Design notes: a 65-residue minibinder against a HutD family protein

The target was a HutD family protein from Nitrobacteraceae, in a sequence that may represent only one domain of it. No binding was measured for these notes: every structure, contact and outcome below was computed.

Target sequence: MQILRAANYKVMPWKNGLGSTTEIAIFPANAKLDDFDWRVSMAQVTSDGPFSSFPGIDRTLLVIDGAGIDLNVHGSASVRIDRSTIHSFPGDQQTSATLIDGSITDLNVMSRRGIVSQHVRRINVMKRQDFIVSAQAFLFVEHGTATVRSASTVDSLSAHDALLVEQGSAPVAIESDATAHVVIIEFGR

Starting binder sequence: MTEEEKEEIVARLKEIQAKFKEVAEDENNEEELQKLLREKAAIEKELRENADKYDSDFLYSLLRS

Structure prediction before any mutation:
């Protein structure tokens, strides 16, 4: 299992001054913007605005801090995304957002349509959750602290730290002395 | 890519962002809004298709990703 530390993420401020993107993971590791299979990022967003279009990419969006957004995808009804919402949409549709109340941080999951599928869920870990690794999986600590254990490996994850596990890995035990909020992303082929 | 070419791209995207704020508040501007977003998508498509010619930091600074 591969531990990703929030302290090591690259934060890239936008040229327009209205936010920033933090890249958490990209797969394969040497992939570029035009040939990745999947990508996980955070964004700090301070203004209403259009999203960037990513041809052939499916997106899932979560709000992890702030009041949320109203998302407008062309050809669809507007969708409100708050801290309880997980919303998937085509990343190559024309999309914009308006802030409900103040700045937000979002978690963004991208996958190449027809190559990689994604399934995104949240869990609340109050003591222990066991996770069977049936596909390549990405575990992101949204809030709190968790201990992760797989085979003989044990490590601690703080907020915004992550864990990448490959298909067929030993089961992962996720443990917390207090409630930890964890986003689980499974990438299917 | 020259610094002048980078500055032109940044200026155009900032202009699109500013126009978005003007046109998005009026429901009667839906066609203008969609034209604006199509122009943005075309610029971004060209940037990604030519990513080997650009600094990756520059590309990420232009894309809400």
């Amino acid at each position: 299992m591969q531990i990703l530390r929030a302290a090591n993420y690259k934060v890239m401020p936008w040229k327009n001054g209205l936010g920033s993107t933090t890249e958490i993971a990209i797969f394969p590791a040497n992939a570029k913007l035009d040939d990745f299979d999947w990508r996980v990022s955070m964004a700090q967003v301070t203004s209403d605005g259009p999203f960037s279009s990513f041809p052939g990419i499916d997106r899932t969006l979560l709000v992890i801090d702030g009041a949320g957004i109203d998302l407008n995808v062309h050809g669809s009804a507007s969708v409100r995304i708050d801290r309880s919402t997980i919303h998937s949409f085509p990343g190559d549709q024309q999309t914009s957002a308006t802030l409900i109340d103040g700045s937000i941080t979002d978690l963004n999951v991208m996958s190449r349509r027809g190559i990689v599928s994604q399934h995104v869920r949240r869990i609340n870990v109050m003591k222990r959750q066991d996770f069977i690794v049936s596909a390549q999986a990405f575990l992101f600590v949204e809030h709190g602290t968790a201990t992760v254990r797989s085979a003989s490996t044990v490590d601690s994850l703080s907020a915004h730290d992550a864990l990448l596990v490959e298909q067929g890995s030993a089961p992962v035990a996720i443990e917390s002395d207090a409630t930890a909020h964890v986003v689980i992303i499974e990438f299917g082929r | 890519m020259t610094e002048e070419e980078k500055e032109e791209i940044v200026a155009r995207l900032k202009e699109i962002q500013a126009k978005f704020k003007e046109v998005a508040e009026d429901e009667n501007n839906e066609e203008e809004l969609q034209k604006l977003l199509r122009e943005k998508a075309a610029i971004e498509k060209e940037l990604r298709e030519n990513a080997d010619k650009y600094d990756s930091d520059f590309l990420y600074s232009l894309l809400r990703s």

The site on the target combined strand residues (among them T21, E23, R39, S41, V45 and N108) with loops running through K10–L18 and S47–P55. It was a mixed surface. M12, W14, L33 and F54 offered greasy or aromatic contacts, K10, K15, E23 and R39 carried charge, and S47, S52 and S53 were small and polar. The binder had three helices and a short C-terminal tail. In the starting model, helix 1 lay near the target's D48–P50, helix 2 near P50–F54, and helix 3 near K10, M12 and K15, while the tail reached W14, F51, F54 and the strands. Each design below was compared with the current lead, which at first was the starting binder.

1. The Y60I/R64I variant was scored against the current lead, and its predicted binding was judged worse. Y60, on helix 3, had packed on the target's M12, L33 and R39 and hydrogen-bonded to E23; I60 kept M12, E23 and L33 and added T21, without the hydrogen bond. In the tail, I64 still met W14 and F51 but lost V45. The neighboring S65 also lost its bonds to R39 and S41. Those lost polar contacts may explain the result, though the two mutations could not be separated. The lead stayed as it was.

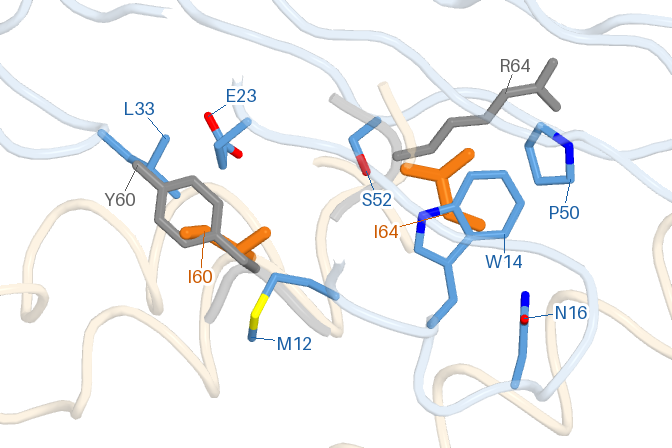
Close-up of R64I and Y60I, with old side chains gray, new ones orange and target residues blue, including M12, W14, E23, L33 and S52. In every panel, a dashed line is a polar contact in that particular model; a bond that most other predictions lack is treated as absent in the text.

2. L63K was likely a major setback, by prediction. L63 sat in the tail, where it packed on the target's S52 and F54. The lysine could not be placed with confidence, so its new contacts are unknown. A plausible reason is that a charged side chain was a poor replacement for a greasy one beside aromatic F54. The mutation was dropped.

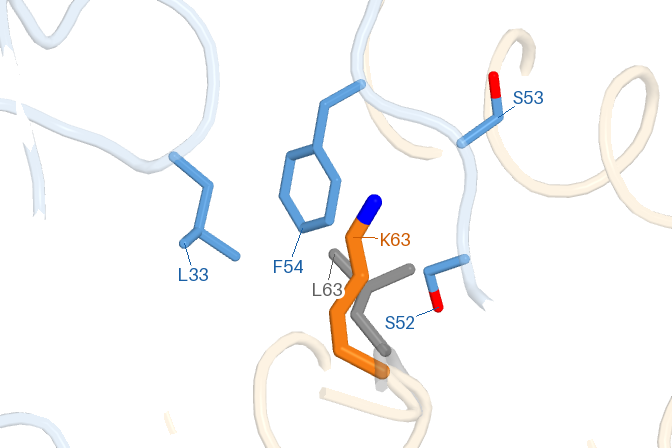
Close-up of L63K near the target's L33, S52, S53 and F54.

3. Against the current lead, the S61Y/R64Q variant tied on predicted affinity. S61, on helix 3, had packed on the target's K15 and paired with it backbone to backbone. Y61 kept both contacts and added M12 and P13. In the tail, Q64 held W14 but gave up V45 and F51, and S65 lost its bonds to R39 while gaining one to D106. The new tyrosine contacts may have offset those losses, but the pair hid each mutation's own effect. The lead was unchanged.

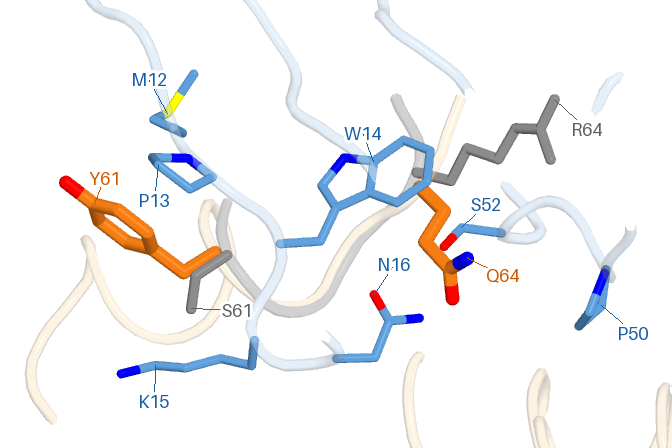
Close-up of R64Q and S61Y, with the target's M12, P13, W14, K15 and S52 among the residues drawn.

4. The K21L/S56R variant was scored against the current lead, and its predicted binding was judged better. K21, on helix 1, had hydrogen-bonded to the target's S47; L21 packed on D48 instead. S56, on helix 3, had made no steady contact, whereas R56 formed a salt bridge with the target's E23. Opposite charges meeting at E23 offer a likely reason for the gain, but the leucine may have contributed too. Both mutations were carried forward in the new lead.

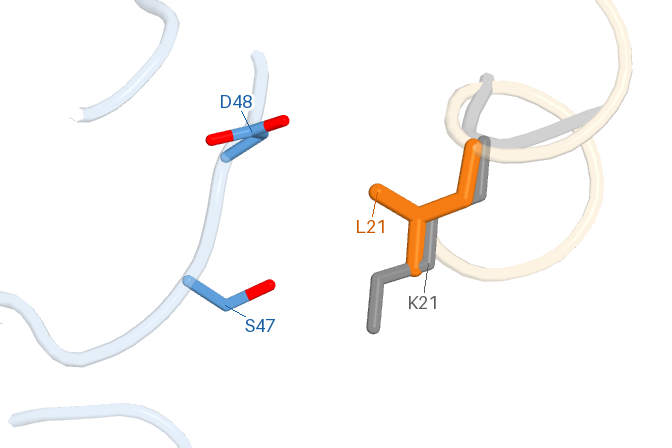
Close-up of K21L beside the target's S47 and D48.

5. S61I was likely a major setback, by prediction. S61 still packed on the target's K15 and shared a backbone pairing with it. I61 packed on K15 and also on W14, yet the backbone pairing disappeared, as did the hydrogen bond from K40 to the backbone of F51. Losing that pairing may have mattered more than the added greasy contact; Y61, which kept it, had not shown such a drop. The lead kept its serine.

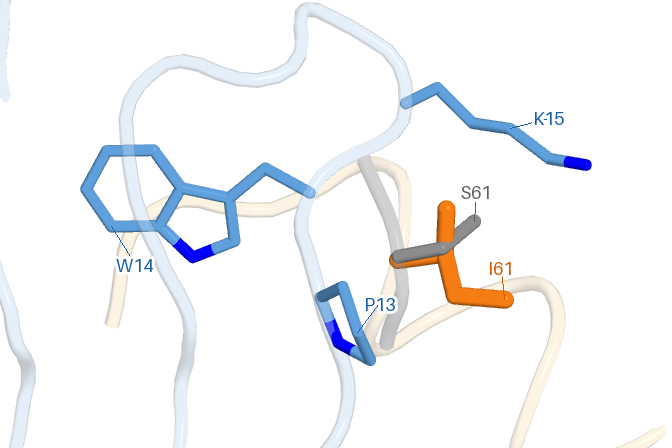
Close-up of S61I with the target's P13, W14 and K15.

6. Against the current lead, the E44Q/R64A variant lost heavily on predicted affinity. On helix 2, Q44 kept all of E44's contacts: packing on the target's S52 and hydrogen bonds to S52 and the backbone of S53. In the tail, R64 had packed on W14, V45 and F51, and the much shorter A64 reached none of them, touching T21 instead. K40 also lost its hydrogen bonds to F51 and S52. The shortened side chain at 64 is a likely contributor, but the loss of charge at 44 could not be excluded. Neither mutation was kept.

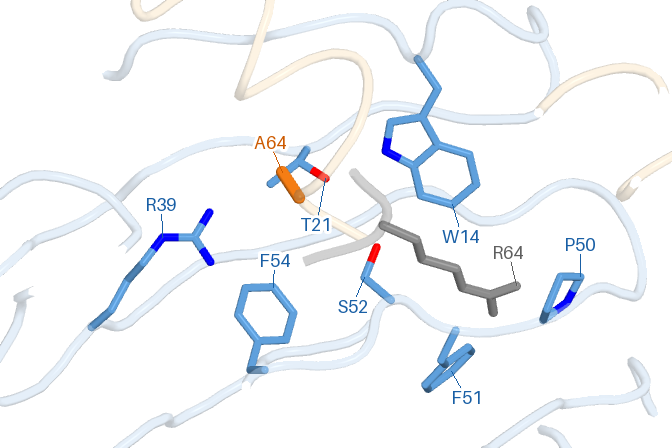
Close-up of R64A, with the target's W14, T21, F51, S52 and F54 among the residues drawn.

7. The S65Q variant was scored against the current lead, and its predicted binding was judged equivalent. S65 was the last residue of the tail, bonded through its backbone to the target's R39, S41 and N108 and packed on F54. Q65 kept the backbone bonds to S41 and N108, a hydrogen bond to R39 and the F54 contact, and it added packing on T21 and R39. With most of the anchoring intact, the longer polar side chain seemed to be tolerated. The lead still carried S65.

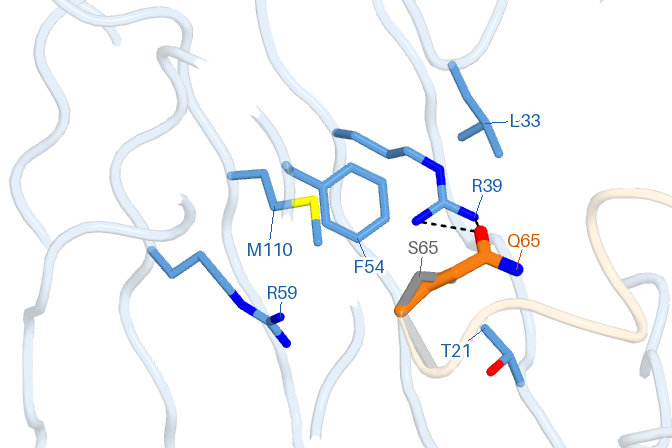
Close-up of S65Q, with the target's T21, R39, F54 and R59 among the residues drawn.

8. F20V/L62K was likely a major setback, by prediction. F20, on helix 1, had packed on the target's D48, G49, P50 and S96, and L62, on helix 3, on K15. Neither replacement could be placed with confidence. Valine is smaller than phenylalanine and not aromatic, while K62 would have brought a positive charge toward the positive K15. Either change could have done the harm, and the pair did not show which. The lead stayed put.

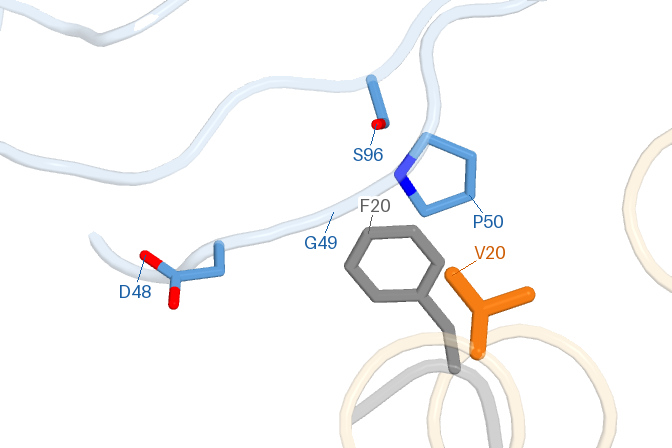
Close-up of F20V laid onto the earlier design's pose, with the target's D48, G49, P50 and S96.

9. Against the current lead, the Q17S/D57W variant lost heavily on predicted affinity. Q17, on helix 1, had packed on the target's L18 and hydrogen-bonded to the backbone of D48; the shorter S17 made only a hydrogen bond to N16. On helix 3, W57 packed on K10 and M12, but the salt bridge between D57 and K10 was gone. Losing the acid's charge opposite a lysine is one likely cost, though the change at 17 may have mattered as much. Both were discarded.

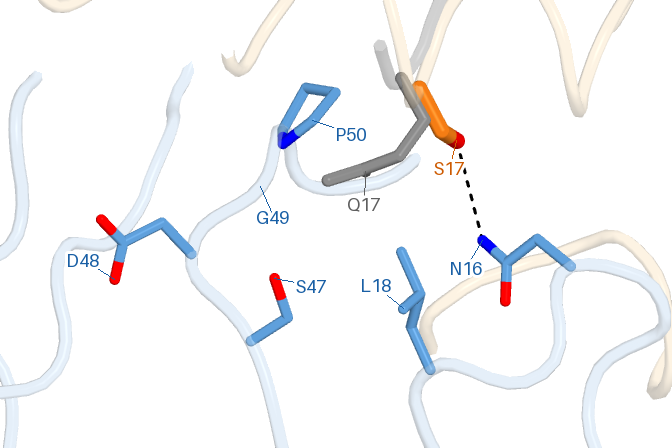
Close-up of Q17S, with the target's N16, L18, S47 and D48 among the residues drawn.

10. The K40V variant was scored against the current lead, and its predicted binding was judged worse. K40, on helix 2, had packed on the target's P50 and hydrogen-bonded to S52 and to the backbone of F51. V40 made neither hydrogen bond and kept only a marginal contact with P50. New packing by L37 on S96 and R48 on P55 did not make up the difference. Valine is shorter and cannot hydrogen-bond through its side chain, which probably explains the loss. K40 remained in the lead.

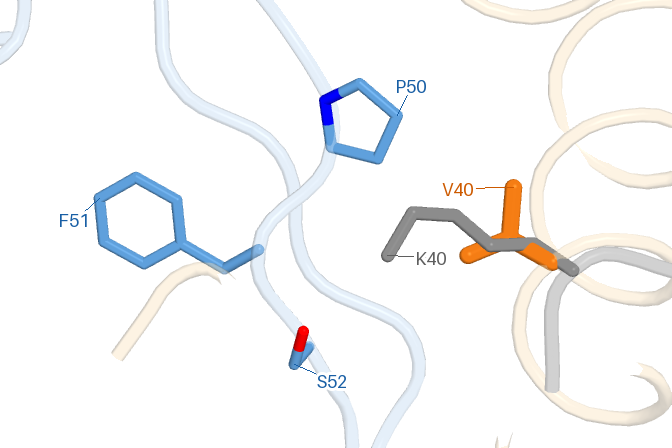
Close-up of K40V with the target's P50, F51 and S52.

11. E44Y was likely a major setback, by prediction. E44 lay on helix 2, hydrogen-bonding to the target's S52 and to the backbone of S53. The tyrosine had no reliable modelled position, so no replacement contacts could be read. Its bulk and lack of negative charge probably suited these two small serines poorly. The lead kept the glutamate.

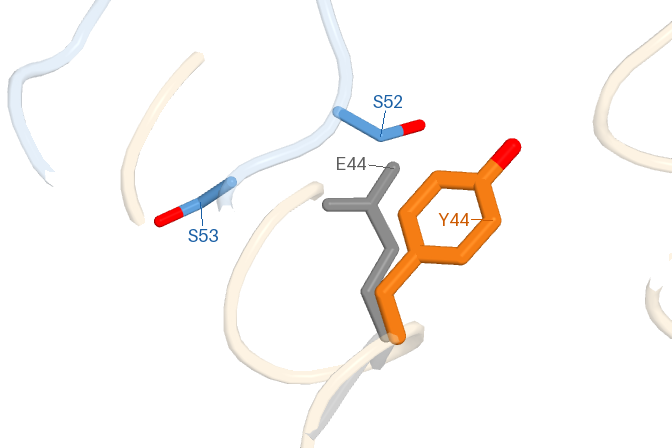
Close-up of E44Y laid onto the earlier design's pose, with the target's S52 and S53.

12. Against the current lead, the K14I variant tied on predicted affinity. K14, on helix 1, packed on the target's N16, and I14 did the same. Two lighter contacts elsewhere, F58 on K15 and L59 on L33, dropped out without a visible penalty. The charge at position 14 therefore seemed to contribute little. The lead was not changed.

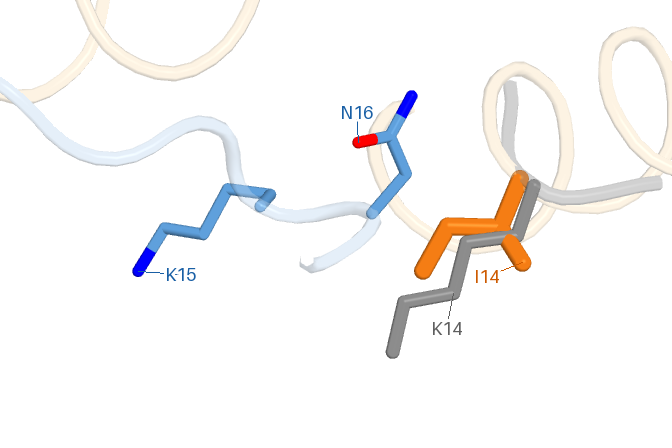
Close-up of K14I with the target's K15 and N16.

13. The Y60I variant was scored against the current lead, and its predicted binding was judged better. Y60 had packed on the target's M12, E23 and L33 and hydrogen-bonded to E23. I60 gave up that bond and packed on M12 and T21. Greasy isoleucine probably suited M12, and R56 offered E23 another polar partner. The same mutation had appeared earlier in a losing pair with R64I, but that design lacked R56, so the comparison did not settle what R64I had cost. I60 joined the lead.

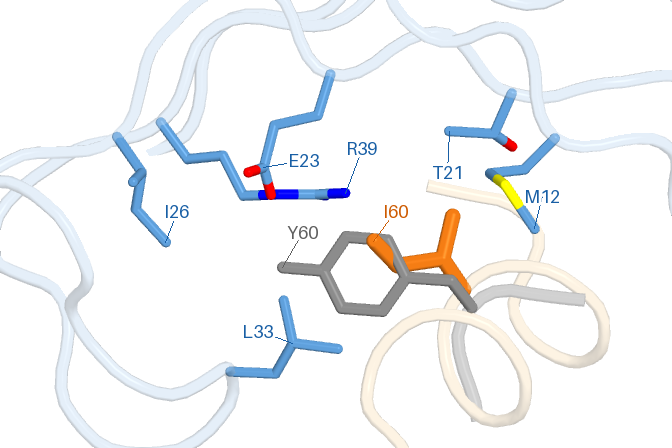
Close-up of Y60I, with the target's M12, T21, E23 and L33 among the residues drawn.

14. E44D was likely a wash, by prediction. E44 was still bonded to the target's S52 and to the backbone of S53. D44, one carbon shorter, lost the bond to S52 but kept the one to S53 and the packing on S52. The hydrogen bond from K40 to the backbone of F51 also went missing. Keeping the negative charge may have been enough to hold the position. The lead retained E44.

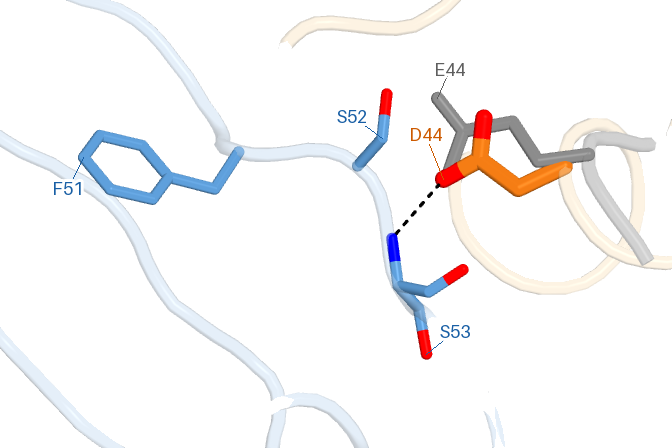
Close-up of E44D with the target's F51, S52 and S53.

15. Against the current lead, the L21S variant lost on predicted affinity. L21, the helix 1 residue introduced with S56R, packed on the target's D48. S21 made no steady contact, and S65 lost its backbone bond to N108. Serine was probably too small to replace the leucine's packing. The result supported leucine over serine, but did not compare it with the original lysine. L21 stayed in the lead.

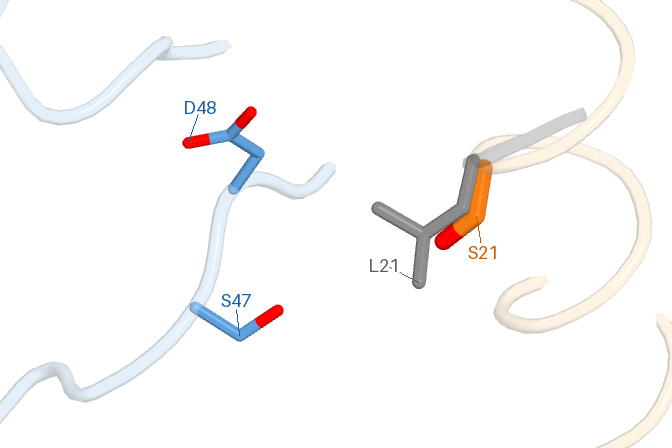
Close-up of L21S beside the target's S47 and D48.

16. The S61G/S65T variant was scored against the current lead, and its predicted binding was judged worse. On helix 3, G61 kept the backbone pairing with the target's K15 but, having no side chain, lost the packing there. At the end of the tail, T65 kept a backbone bond to R39 and gained a hydrogen bond to R59, while the backbone bonds to S41 and N108 and the packing on F54 were lost. The weaker tail anchoring is a reasonable explanation, but G61 may share the blame. The lead kept both serines.

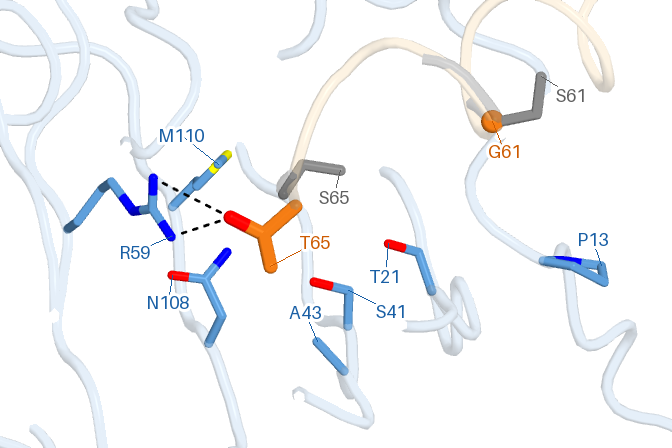
Close-up of S65T and S61G, with the target's P13, T21, S41, R59 and N108 among the residues drawn.

17. L62E was likely a setback, by prediction. L62, on helix 3, packed on the target's K15, and so did E62. The opposite charges might have been expected to help, and R48 and R64 even picked up new contacts. Against that, L59 lost L33, R64 lost V45 and S65 lost its backbone bond to S41. The contacts did not fully explain the result. L62 was retained.

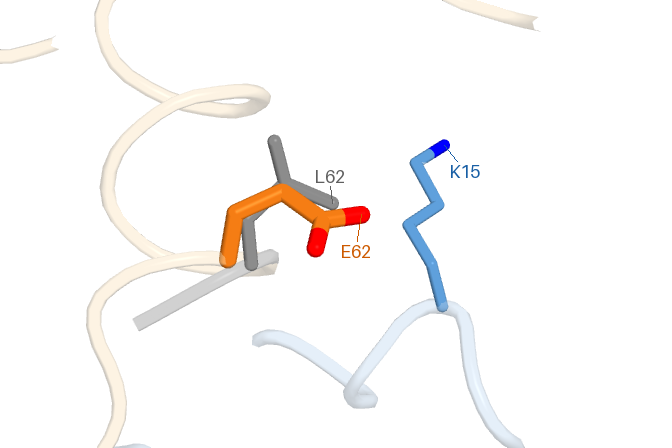
Close-up of L62E with the target's K15.

18. Against the current lead, the R48L variant won on predicted affinity. R48, on helix 2, had hydrogen-bonded to the backbone of the target's S53 and packed on F54. L48 lost that bond but packed on both L33 and F54. An uncharged, greasy side chain probably matched those two residues better than arginine did. L48 was added to the lead.

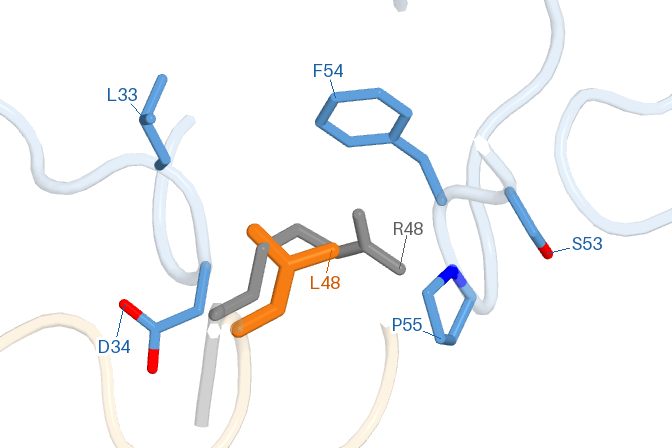
Close-up of R48L, with the target's L33, S53, F54 and P55 among the residues drawn.

This last lead was the best design overall, carrying K21L, S56R, Y60I and R48L. It was predicted to bind far better than the starting binder, with a confidently modelled interface.

Final binder sequence: MTEEEKEEIVARLKEIQAKFLEVAEDENNEEELQKLLREKAAIEKELLENADKYDRDFLISLLRS

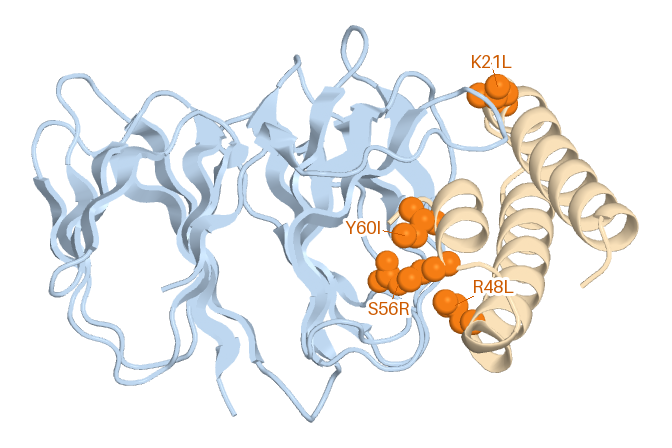
The whole final complex, with the target pale blue, the binder pale orange and the side chains that differ from the start shown as orange spheres.

What this target wanted from a binder, as far as the predictions favor anything, was greasy side chains over its greasy patches and polar or charged ones at a few defined points. Leucine at 48 suited L33 and F54, and isoleucine at 60 suited M12 and T21. Leucine at 63 was strongly preferred to lysine beside F54, and leucine at 62 to glutamate beside K15. Leucine at 21 was favored over serine.

Among the polar positions, K40 appeared to earn its place through P50, F51 and S52. Position 44 favored a short acid facing S52 and S53: aspartate matched glutamate, while tyrosine fared far worse. R56 probably helped by pairing with E23, although it arrived together with L21. Position 61 seemed to need its backbone pairing with K15, and the isoleucine that lost it did badly. The tail end accepted serine or glutamine, and position 14 tolerated either lysine or isoleucine.

Other lessons remain tentative because mutations came in pairs. Keeping F20, Q17, D57 and a long side chain at 64 looks prudent, but none of these was tested alone. The predictions advise against placing a charge beside F54, bulk against S52 and S53, or a short greasy residue where K40 makes its hydrogen bonds.